Mutations in an antibody Fv against a bacterial DUF2528 domain-containing protein

Target sequence: MKKTFVVRTQYDGEDYRSVEEISFYDENGDEKVDLEVTALCLDISTCADQGVDTWTYLKYKIQARLQKAGIAYEDIEFEDRE

Starting Fv: VH: QVQLKESGPGLVAPSQSLSITCTVSGFSLTSNGINWVRQPPGKGLEWLGMIYIDGSTRYNSALKSRLSISKDNSKSQVFLKMNSLHTDDTARYYCARPKENSLDYWGQGTTLTVSS VL: DIQMTQSPASLSASVGETVTITCRASGNISNNVAWYQQKQGKSPQLLVYYASDLADGVPSRFSGSGSGTQYSLKINSLQPEDFGSYYCQHFSVYAYTFGGGTKLEIK

Folding the sequences together gives this model.
């Protein structure tokens, strides 16, 4: 069963936002941390001067990491998206 | 069917290095990471470190300077190395498989004695 | 780093009694906690994960509870086979951290 990954980010100041934790909902609807996917993406960040929307950029980078690692997923959502 | 088995030297002198191998079966190291845990005689469990699927590692901060974890996916083996041994490193050493934020399968452990 | 303070360190109880073991985290751990039983001379065995989910094959007299920084393992109607040591454990992407353990002795 493919997971929908829920991404929590942190704001680092100076217009940086970085991945802090990646979780998913299990079959009972409970949110659980995926430690492997979190470790894979923990260094991903972006700043406001990237020329694209922050969430679009972060989603793209996470998708690329997951695809390179051969990790299947249904969707990527951001917990702290407005 | 999931099994983990530790093998190591048993007895080592102080200041020498430790190398312990965890051999796994029933799952692939390309789909699961491995944690290392030790237990001194009569004492509690102490987490040592872990290796993730992608080969990245994390270590107990108090031991980080002395620890190294690596793996060989094709041999289904994970290696724990610890340098500069002292008698306080005498313990039973376990490898364990993480699943759903817990360690669901443990090896039987192997005993290391550090003695002159 | 998160620290786990487990209490009590040892506990004596009679068969049929109910006991509770507690772990306190130094910060909010969002239910990322597991409980293990270790019988003398054996490897640890998972009892509870995600604070309150029972592992397969674990008797229903075991239960986990808690939130935030405080978590508990409860054993109802103690049986002779429940003798041993119990550990809580927090996990994160950076580290796993065990509590100091509780030795349960049956009177």
């Amino acid at each position: 069963m493919k997971k929908t990954f829920v991404v929590r980010t942190q704001y680092d100041g100076e217009d940086y936002r970085s991945v802090e934790e990646i979780s998913f909902y299990d079959e009972n609807g409970d949110e659980k941390v995926d430690l492997e996917v979190t470790a894979l993406c923990l260094d991903i960040s972006t700043c406001a001067d990237q020329g694209v929307d922050t969430w679009t950029y972060l989603k793209y980078k996470i998708q690329a990491r997951l695809q390179k690692a051969g990790i299947a997923y249904e969707d990527i959502e951001f917990e702290d998206r407005e | 069917q999931v099994q983990l088995k530790e093998s190591g030297p048993g007895l080592v002198a102080p200041s020498q290095s430790l190398s312990i191998t965890c051999t796994v079966s029933g799952f692939s190291l390309t789909s699961n990471g491995i944690n290392w845990v030790r237990q001194p005689p009569g004492k509690g469990l102490e987490w040592l470190g872990m290796i993730y699927i992608d080969g990245s590692t994390r270590y107990n901060s108090a031991l980080k300077s002395r620890l190294s974890i690596s793996k060989d996916n094709s041999k289904s083996q994970v290696f724990l190395k610890m340098n500069s041994l002292h008698t306080d490193d005498t313990a039973r050493y376990y490898c364990a498989r993480p699943k759903e934020n817990s360690l669901d399968y443990w090896g039987q452990g192997t005993t290391l004695t550090v003695s002159s | 780093d998160i620290q786990m303070t487990q209490s009590p360190a040892s506990l004596s109880a009679s068969v049929g009694e109910t006991v509770t073991i507690t772990c306190r985290a130094s910060g909010n751990i969002s239910n990322n906690v597991a409980w293990y039983q270790q019988k003398q001379g054996k490897s640890p065995q998972l009892l509870v994960y995600y604070a309150s989910d029972l592992a397969d094959g674990v008797p229903s007299r075991f239960s986990g509870s808690g939130s935030g920084t405080q978590y508990s393992l409860k054993i109802n109607s103690l049986q002779p086979e429940d003798f041993g040591s119990y550990y809580c454990q927090h996990f994160s992407v950076y580290a796993y951290t065990f509590g100091g353990g509780t030795k349960l002795e049956i009177k």

The site centres on the target's helical residues Leu35, Glu36, Thr38, Ala39 and Leu40, with loop residue Leu42 and strand residues Lys32 and Val33 alongside. At the start, the heavy chain engages Val33, Leu35, Glu36, Ala39 and Leu40, while the light chain meets Lys32, Leu35, Thr38, Ala39 and Leu42. Numbering is sequential along each chain and follows no antibody scheme. All structures and binding effects here are computed, not measured. Each mutant is built on, and compared with, the best design so far.

Mutant 1. Heavy-chain Asp54→Phe/Asn101→Ile is combined with light-chain Ser92→Ile. Asp54 rests against target Leu40, Asn101 hydrogen-bonds to the backbone of target Val33, and Ser92 grazes target Leu35. Computed binding goes down sharply, and the complex cannot be modelled reliably. Replacing polar residues with bulky hydrophobic ones may crowd the interface, but no single mutation can be blamed.

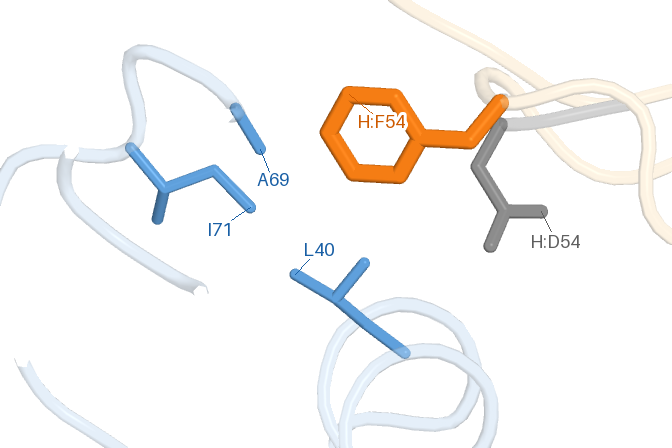
Heavy-chain Asp54→Phe is overlaid on the earlier pose near target Leu40, Ala69 and Ile71, with the old side chain gray, the new one orange and target residues blue. Dashes in these pictures mark polar contacts in a single prediction; some don't hold up in repeat predictions, and the text doesn't count them.

Mutant 2. Heavy-chain Ile53→Leu accompanies light-chain Ser30→Arg/Tyr96→Ser. Ile53 contacts target Glu36, including a backbone hydrogen bond, Tyr96 lies against target Leu35, and Ser30 has no lasting partner. Computed binding goes up by a large margin, and all three mutations are carried forward. Arg30 forms salt bridges with target Glu21 and Glu31, despite the nearby positive charge of target Arg8. Leu53 only skims the target, Ser96 and heavy-chain Tyr52 lose Leu35, and light-chain Asp53 sits near the similarly charged target Asp26. The salt bridges are the likeliest source of the gain, though they are not isolated here.

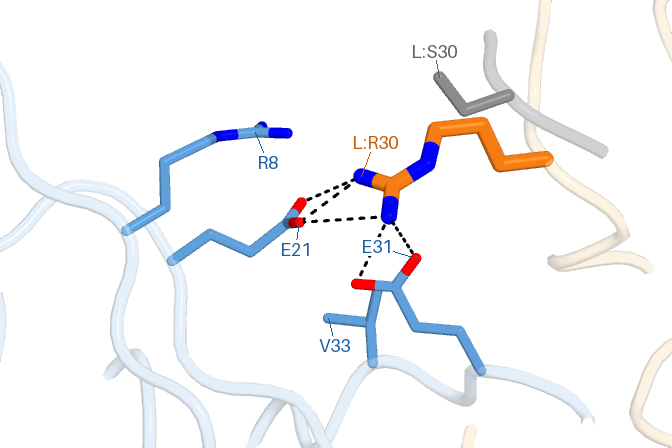
Light-chain Ser30→Arg is shown with target Arg8, Glu21, Glu31 and Val33.

Mutant 3. Heavy-chain Leu53→Pro/Asp54→Asn alters CDR-H2, where Leu53 brushes target Glu36, Leu40 and Ala69, and Asp54 brushes target Ala39 and Leu40. Computed binding goes down. Pro53 loses touch with the target, while Asn54 keeps the same faint contacts. Proline restricts the backbone and lacks an amide hydrogen, so it may distort the loop.

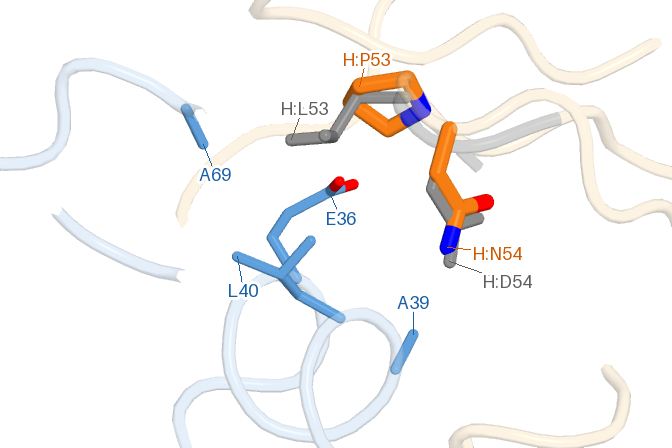
Heavy-chain Leu53→Pro/Asp54→Asn is shown with target Glu36, Ala39, Leu40 and Ala69.

Mutant 4. Heavy-chain Tyr52→Val replaces a ring that lies against target Glu36 and Ala39. The result is a drop in computed binding. Val52 keeps only Ala39, and a new hydrogen bond from heavy-chain Asn101 to the backbone of target Leu35 does not compensate. Valine is probably too short to cover the helix as tyrosine does.

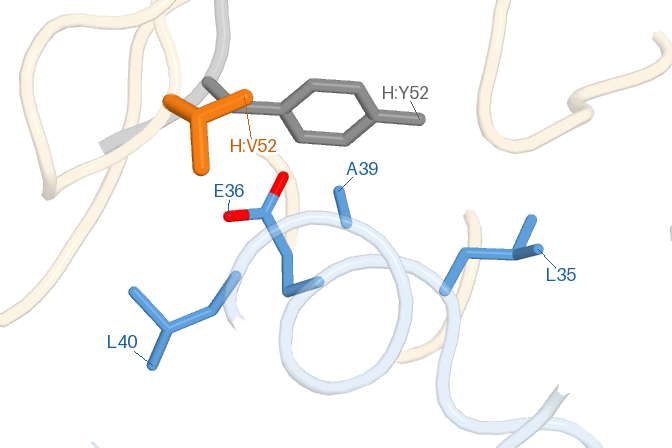
Heavy-chain Tyr52→Val is shown with target Leu35, Glu36, Ala39 and Leu40.

Mutant 5. Light-chain Ala95→Ser changes a CDR-L3 residue that makes no regular contact with the target. Computed binding is essentially unchanged, and Ala95 stays. Ser95 also lies out of reach, so its hydroxyl presumably has nothing to add.

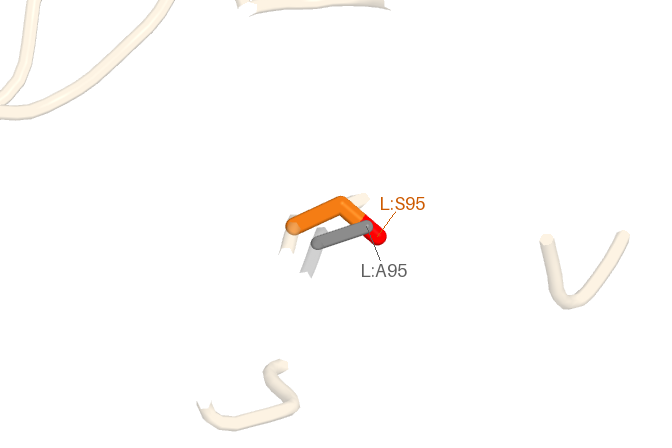
Light-chain Ala95→Ser is shown, with no target residue close enough to draw.

Mutant 6. Light-chain Arg30→Glu reverses the charge that pairs with target Glu21 and Glu31 beside target Arg8. Computed binding goes down steeply. Glu30 forms a salt bridge with Arg8, but gives up the acidic partners and places a negative charge near Glu21. The patch appears to be acidic on balance and to favor a positive side chain.

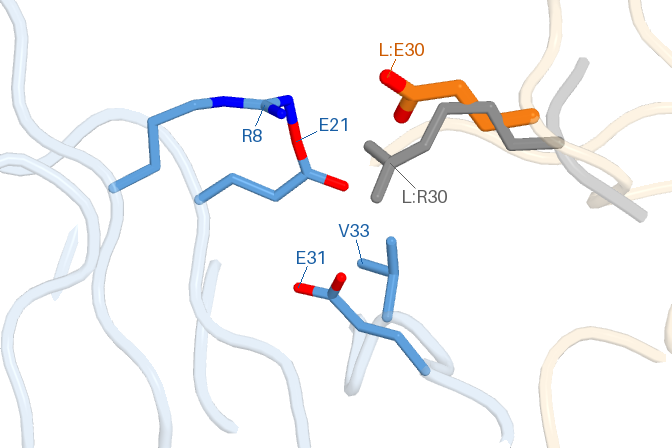
Light-chain Arg30→Glu is shown with target Arg8, Glu21, Glu31 and Val33.

Mutant 7. Heavy-chain Tyr52→Asn is paired with light-chain Val93→Phe. Tyr52 covers target Glu36 and Ala39, and Val93 nestles against target Thr38, Ala39 and Leu42. There is a large fall in computed binding, with no dependable model of the complex. Losing the tyrosine ring is already costly in mutant 4, and phenylalanine may also be too large for the space valine fills.

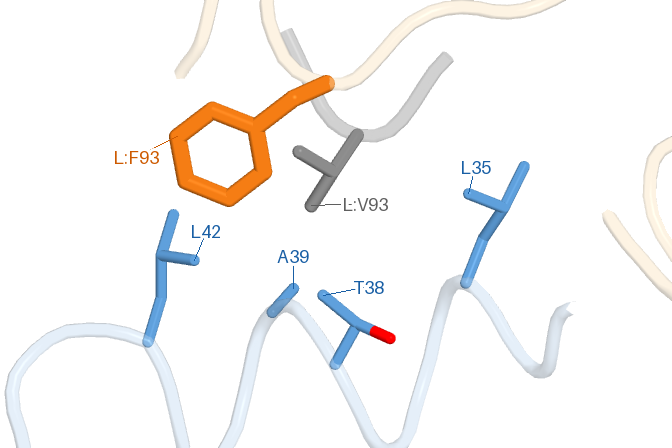
Light-chain Val93→Phe is overlaid on the earlier pose with target Leu35, Thr38, Ala39 and Leu42.

Mutant 8. Heavy-chain Leu53→Glu joins light-chain Tyr50→Lys/Val93→Leu. Leu53 skims target Glu36, Leu40 and Ala69, while Val93 meets target Thr38, Ala39 and Leu42. Tyr50 lies against target Lys32 and hydrogen-bonds to the backbone of target Val33. Computed binding goes far down, and the Fv's placement is uncertain. Repulsion is a plausible cause, since Glu53 would sit near Glu36 and Lys50 near Lys32, but the larger Leu93 may also contribute.

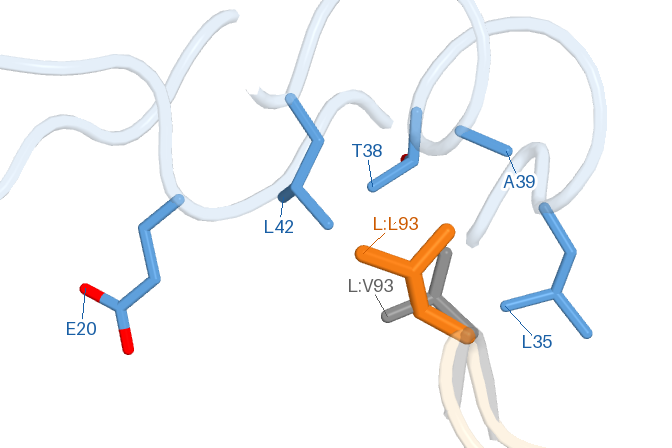
Light-chain Val93→Leu is overlaid on the earlier pose with target Leu35, Thr38, Ala39 and Leu42.

Mutant 9. Heavy-chain Tyr52→His puts a different ring at the position touching target Glu36 and Ala39. Computed binding drops heavily. His52 retains only Ala39, and light-chain Val93 loses target Leu42. Aromatic character alone seems insufficient: like valine, histidine is smaller than tyrosine, and its polarity may suit this surface poorly.

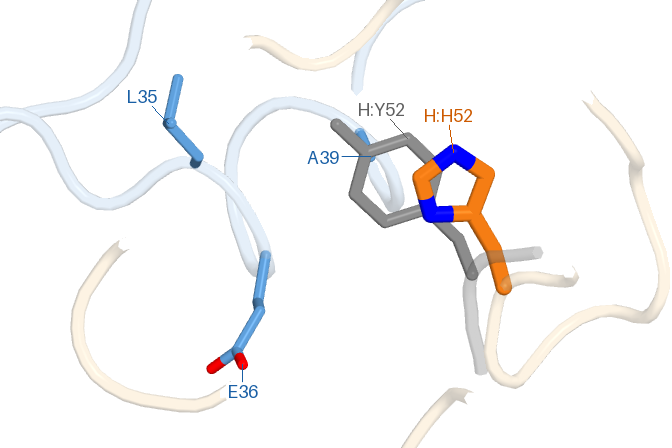
Heavy-chain Tyr52→His is shown with target Leu35, Glu36 and Ala39.

Mutant 10. Heavy-chain Leu53→Ile comes with light-chain Arg30→Ser/Asn32→Leu. Leu53 lightly contacts target Glu36, Leu40 and Ala69, Arg30 pairs with target Glu21 and Glu31, and Asn32 grazes target Val33. Computed binding goes down a long way. Ile53 recovers its close contact and backbone hydrogen bond with Glu36, and Leu32 settles against Val33, but Ser30 has no partner. Together with mutant 6, this suggests that the lost salt bridges outweigh the added contacts.

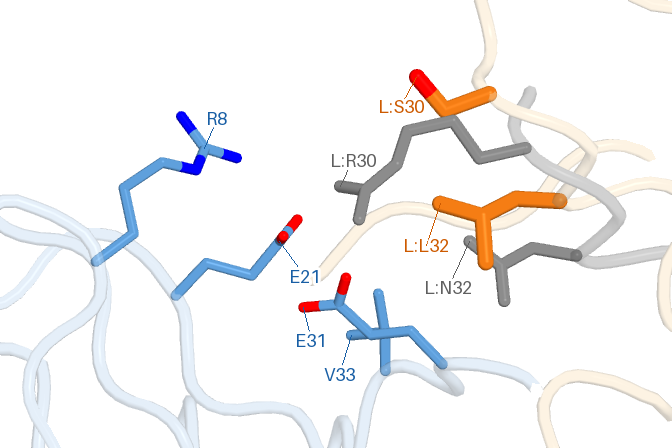
Light-chain Arg30→Ser/Asn32→Leu is shown with target Arg8, Glu21, Glu31 and Val33.

Mutant 11. Heavy-chain Asp54→Gly is combined with light-chain Ala51→Gly. Asp54 makes faint contact with target Ala39 and Leu40, and Ala51 is clear of the target. Computed binding goes up, and both mutations are kept. Neither glycine engages the target, but heavy-chain Gly33 and Leu53 now make backbone hydrogen bonds to target Glu36, and Leu53 presses against it. Gly54 may let CDR-H2 settle closer or remove a negative charge near Glu36, although a role for Gly51 cannot be excluded.

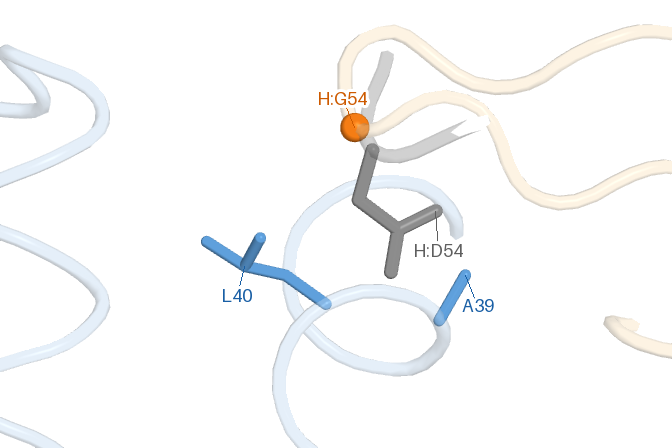
Heavy-chain Asp54→Gly is shown with target Ala39 and Leu40.

Mutant 12. Heavy-chain Gly33→Ser/Arg58→Glu accompanies light-chain Asp53→Asn. The Gly33 backbone bonds to target Glu36, Arg58 grazes target Leu42, and Asp53 forms a salt bridge with target Lys32 near target Asp26. A large decrease in computed binding follows. Ser33 hydrogen-bonds to Glu36, but heavy-chain Leu53 loses its hold on that residue. Glu58 is out of contact, and Asn53 only brushes Lys32. Both the lost salt bridge and the disturbance around Glu36 may matter.

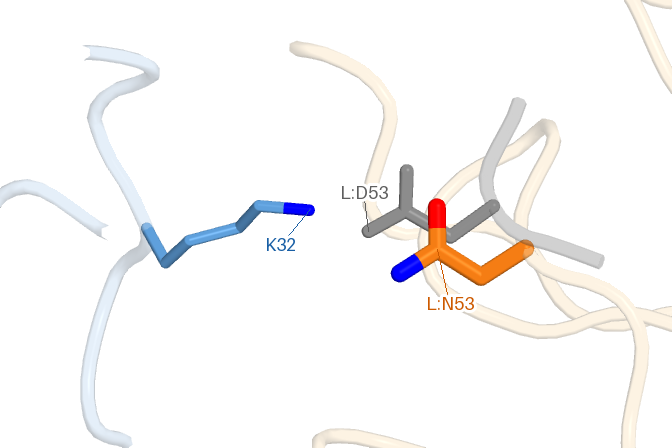
Light-chain Asp53→Asn is shown with target Lys32.

Mutant 13. Heavy-chain Pro98→Phe changes a CDR-H3 residue with no consistent target contact. Computed binding goes up, making this the best design so far. Phe98 lies against target Leu35 and Glu36. Heavy-chain Tyr52 regains Leu35 and heavy-chain Asn101 hydrogen-bonds to the Leu35 backbone, while light-chain Tyr50 loses its bond to target Val33. The ring probably fills empty space and helps bury the hydrophobic Leu35.

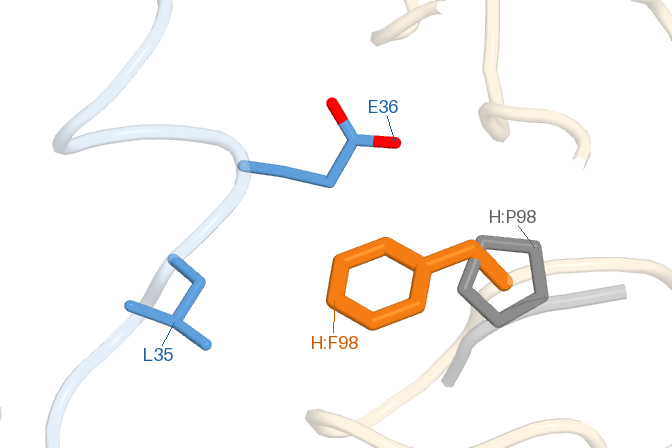
Heavy-chain Pro98→Phe is shown with target Leu35 and Glu36.

Mutant 14. Heavy-chain Arg58→Lys keeps the charge of a residue that just reaches target Ala39 and Leu42. Computed binding holds about level, and Arg58 is retained. Lys58 does not engage the target, which suggests that those marginal contacts contribute little.

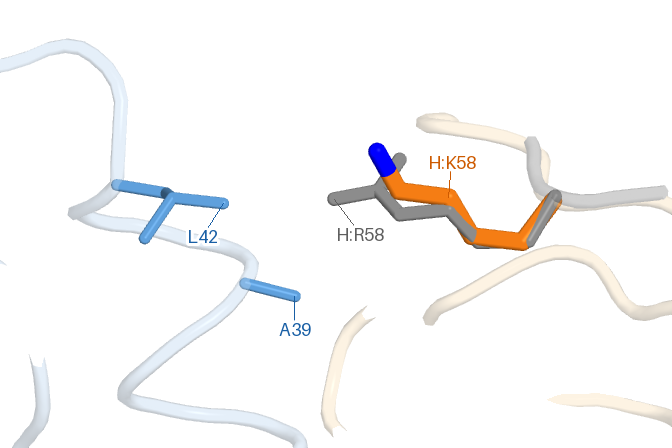
Heavy-chain Arg58→Lys is shown with target Ala39 and Leu42.

Mutant 15. In light-chain Val33→Leu/Phe91→Asn, Val33 starts without a target partner and Phe91 starts against target Leu35. Computed binding hardly moves, and neither mutation is adopted. Leu33 stays clear of the target and Asn91 only grazes Leu35, while light-chain Tyr50 recovers its hydrogen bond to the backbone of target Val33. That bond may offset the lost packing, or other rings may cover Leu35 well enough.

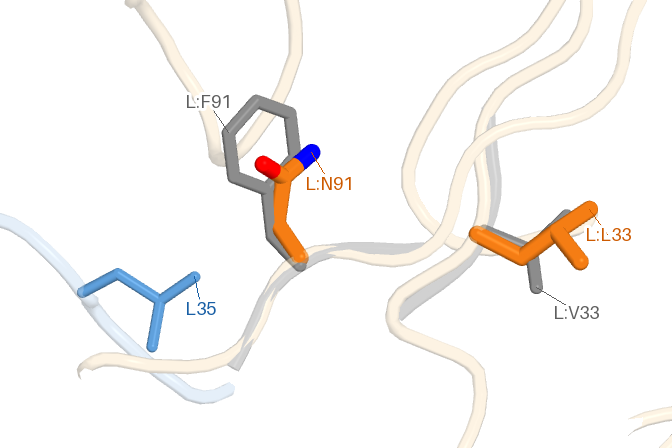
Light-chain Val33→Leu/Phe91→Asn is shown with target Leu35.

Mutant 16. Heavy-chain Gly33→Arg is paired with light-chain Phe91→Asp. Gly33 bonds through its backbone to target Glu36, and Phe91 contacts target Leu35. Computed binding goes down greatly, and no trustworthy arrangement of the complex emerges. Arginine may not fit where glycine sits, despite its charge complementing Glu36. Aspartate may also be costly beside Leu35, where neutral asparagine seems tolerated.

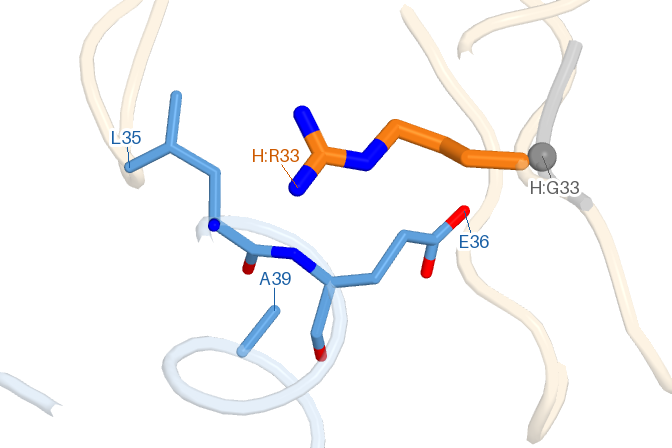
Heavy-chain Gly33→Arg is overlaid on the earlier pose with target Leu35, Glu36 and Ala39.

Mutant 17. Heavy-chain Phe98→Ile comes with light-chain Tyr50→Phe. Phe98 covers target Leu35 and Glu36, and Tyr50 rests against target Lys32. Computed binding goes down. Phe50 preserves the Lys32 contact, whereas Ile98 loses Leu35 and scarcely reaches Glu36. The shorter reach at position 98 is the likelier cause, though the missing tyrosine hydroxyl could contribute.

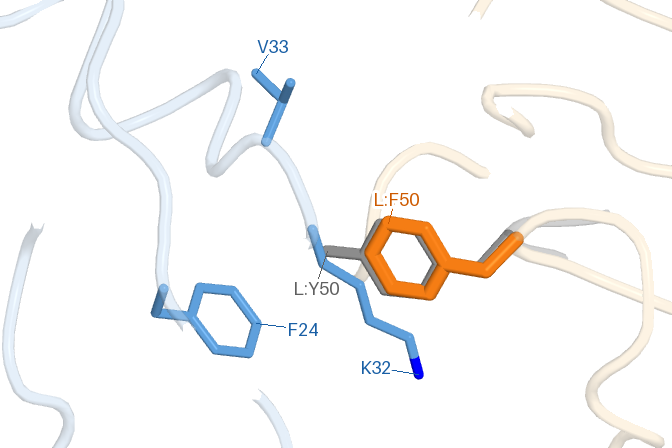
Light-chain Tyr50→Phe is shown with target Phe24, Lys32 and Val33.

Mutant 18. Heavy-chain Tyr52→His/Arg58→Gln/Phe98→Asn replaces the rings against target Leu35 and Glu36, along with an arginine that skims target Ala39 and Leu42. Tyr52 also contacts Ala39. Computed binding falls sharply. His52 and Asn98 hydrogen-bond to Glu36, but neither covers Leu35, and Gln58 has no partner. Heavy-chain Gly33 and Asn101 lose their bonds to Glu36 and Leu35, respectively, while light-chain Tyr50 regains its bond to target Val33. The new polar contacts appear to be a poor substitute for hydrophobic packing.

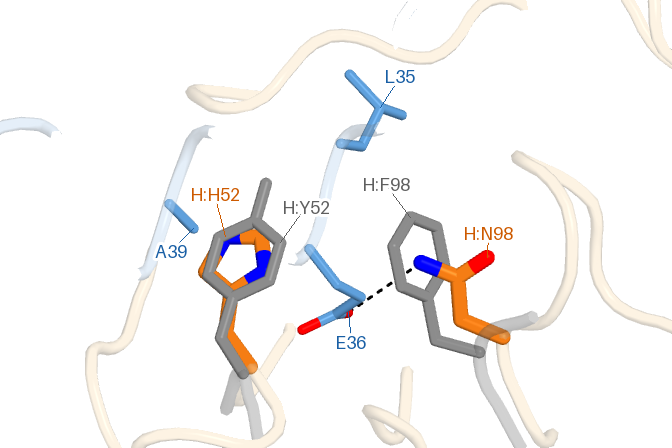
Heavy-chain Tyr52→His/Phe98→Asn is shown with target Leu35, Glu36 and Ala39.

The best design overall is mutant 13, which carries heavy-chain Ile53→Leu/Asp54→Gly/Pro98→Phe and light-chain Ser30→Arg/Ala51→Gly/Tyr96→Ser. Its computed binding is far above that of the starting Fv, and its interface is predicted with confidence.

Final Fv: VH: QVQLKESGPGLVAPSQSLSITCTVSGFSLTSNGINWVRQPPGKGLEWLGMIYLGGSTRYNSALKSRLSISKDNSKSQVFLKMNSLHTDDTARYYCARFKENSLDYWGQGTTLTVSS VL: DIQMTQSPASLSASVGETVTITCRASGNIRNNVAWYQQKQGKSPQLLVYYGSDLADGVPSRFSGSGSGTQYSLKINSLQPEDFGSYYCQHFSVYASTFGGGTKLEIK

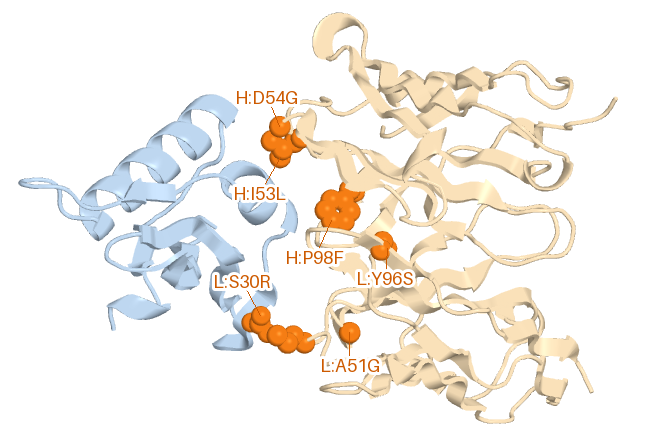
The final complex is shown with the target pale blue, the Fv pale orange and the side chains that differ from the start as orange spheres.

For this target, the predictions favor large aromatic side chains over target Leu35 and Glu36, supplied by heavy-chain Tyr52 and Phe98, and a positive side chain at light-chain position 30 to pair with target Glu21 and Glu31. Single mutations support each of these preferences. Smaller or more polar replacements for the rings, and serine or glutamate in place of Arg30, are disfavored.

The remaining preferences are less certain because they rest on combined mutations. Target Glu36 appears best served by backbone hydrogen bonds from heavy-chain Gly33 and Leu53, with glycine at position 54, while heavy-chain Asn101 bonds to the backbone of target Val33 and Leu35. Target Lys32 suits a ring and an acid, light-chain Tyr50 and Asp53. Target Thr38, Ala39 and Leu42 suit the compact light-chain Val93, with Tyr94 also covering Leu42. The predictions argue against added bulk at heavy-chain 33 or light-chain 93, proline at heavy-chain 53, like charges facing target Glu36 or Lys32, and a charge beside target Leu35.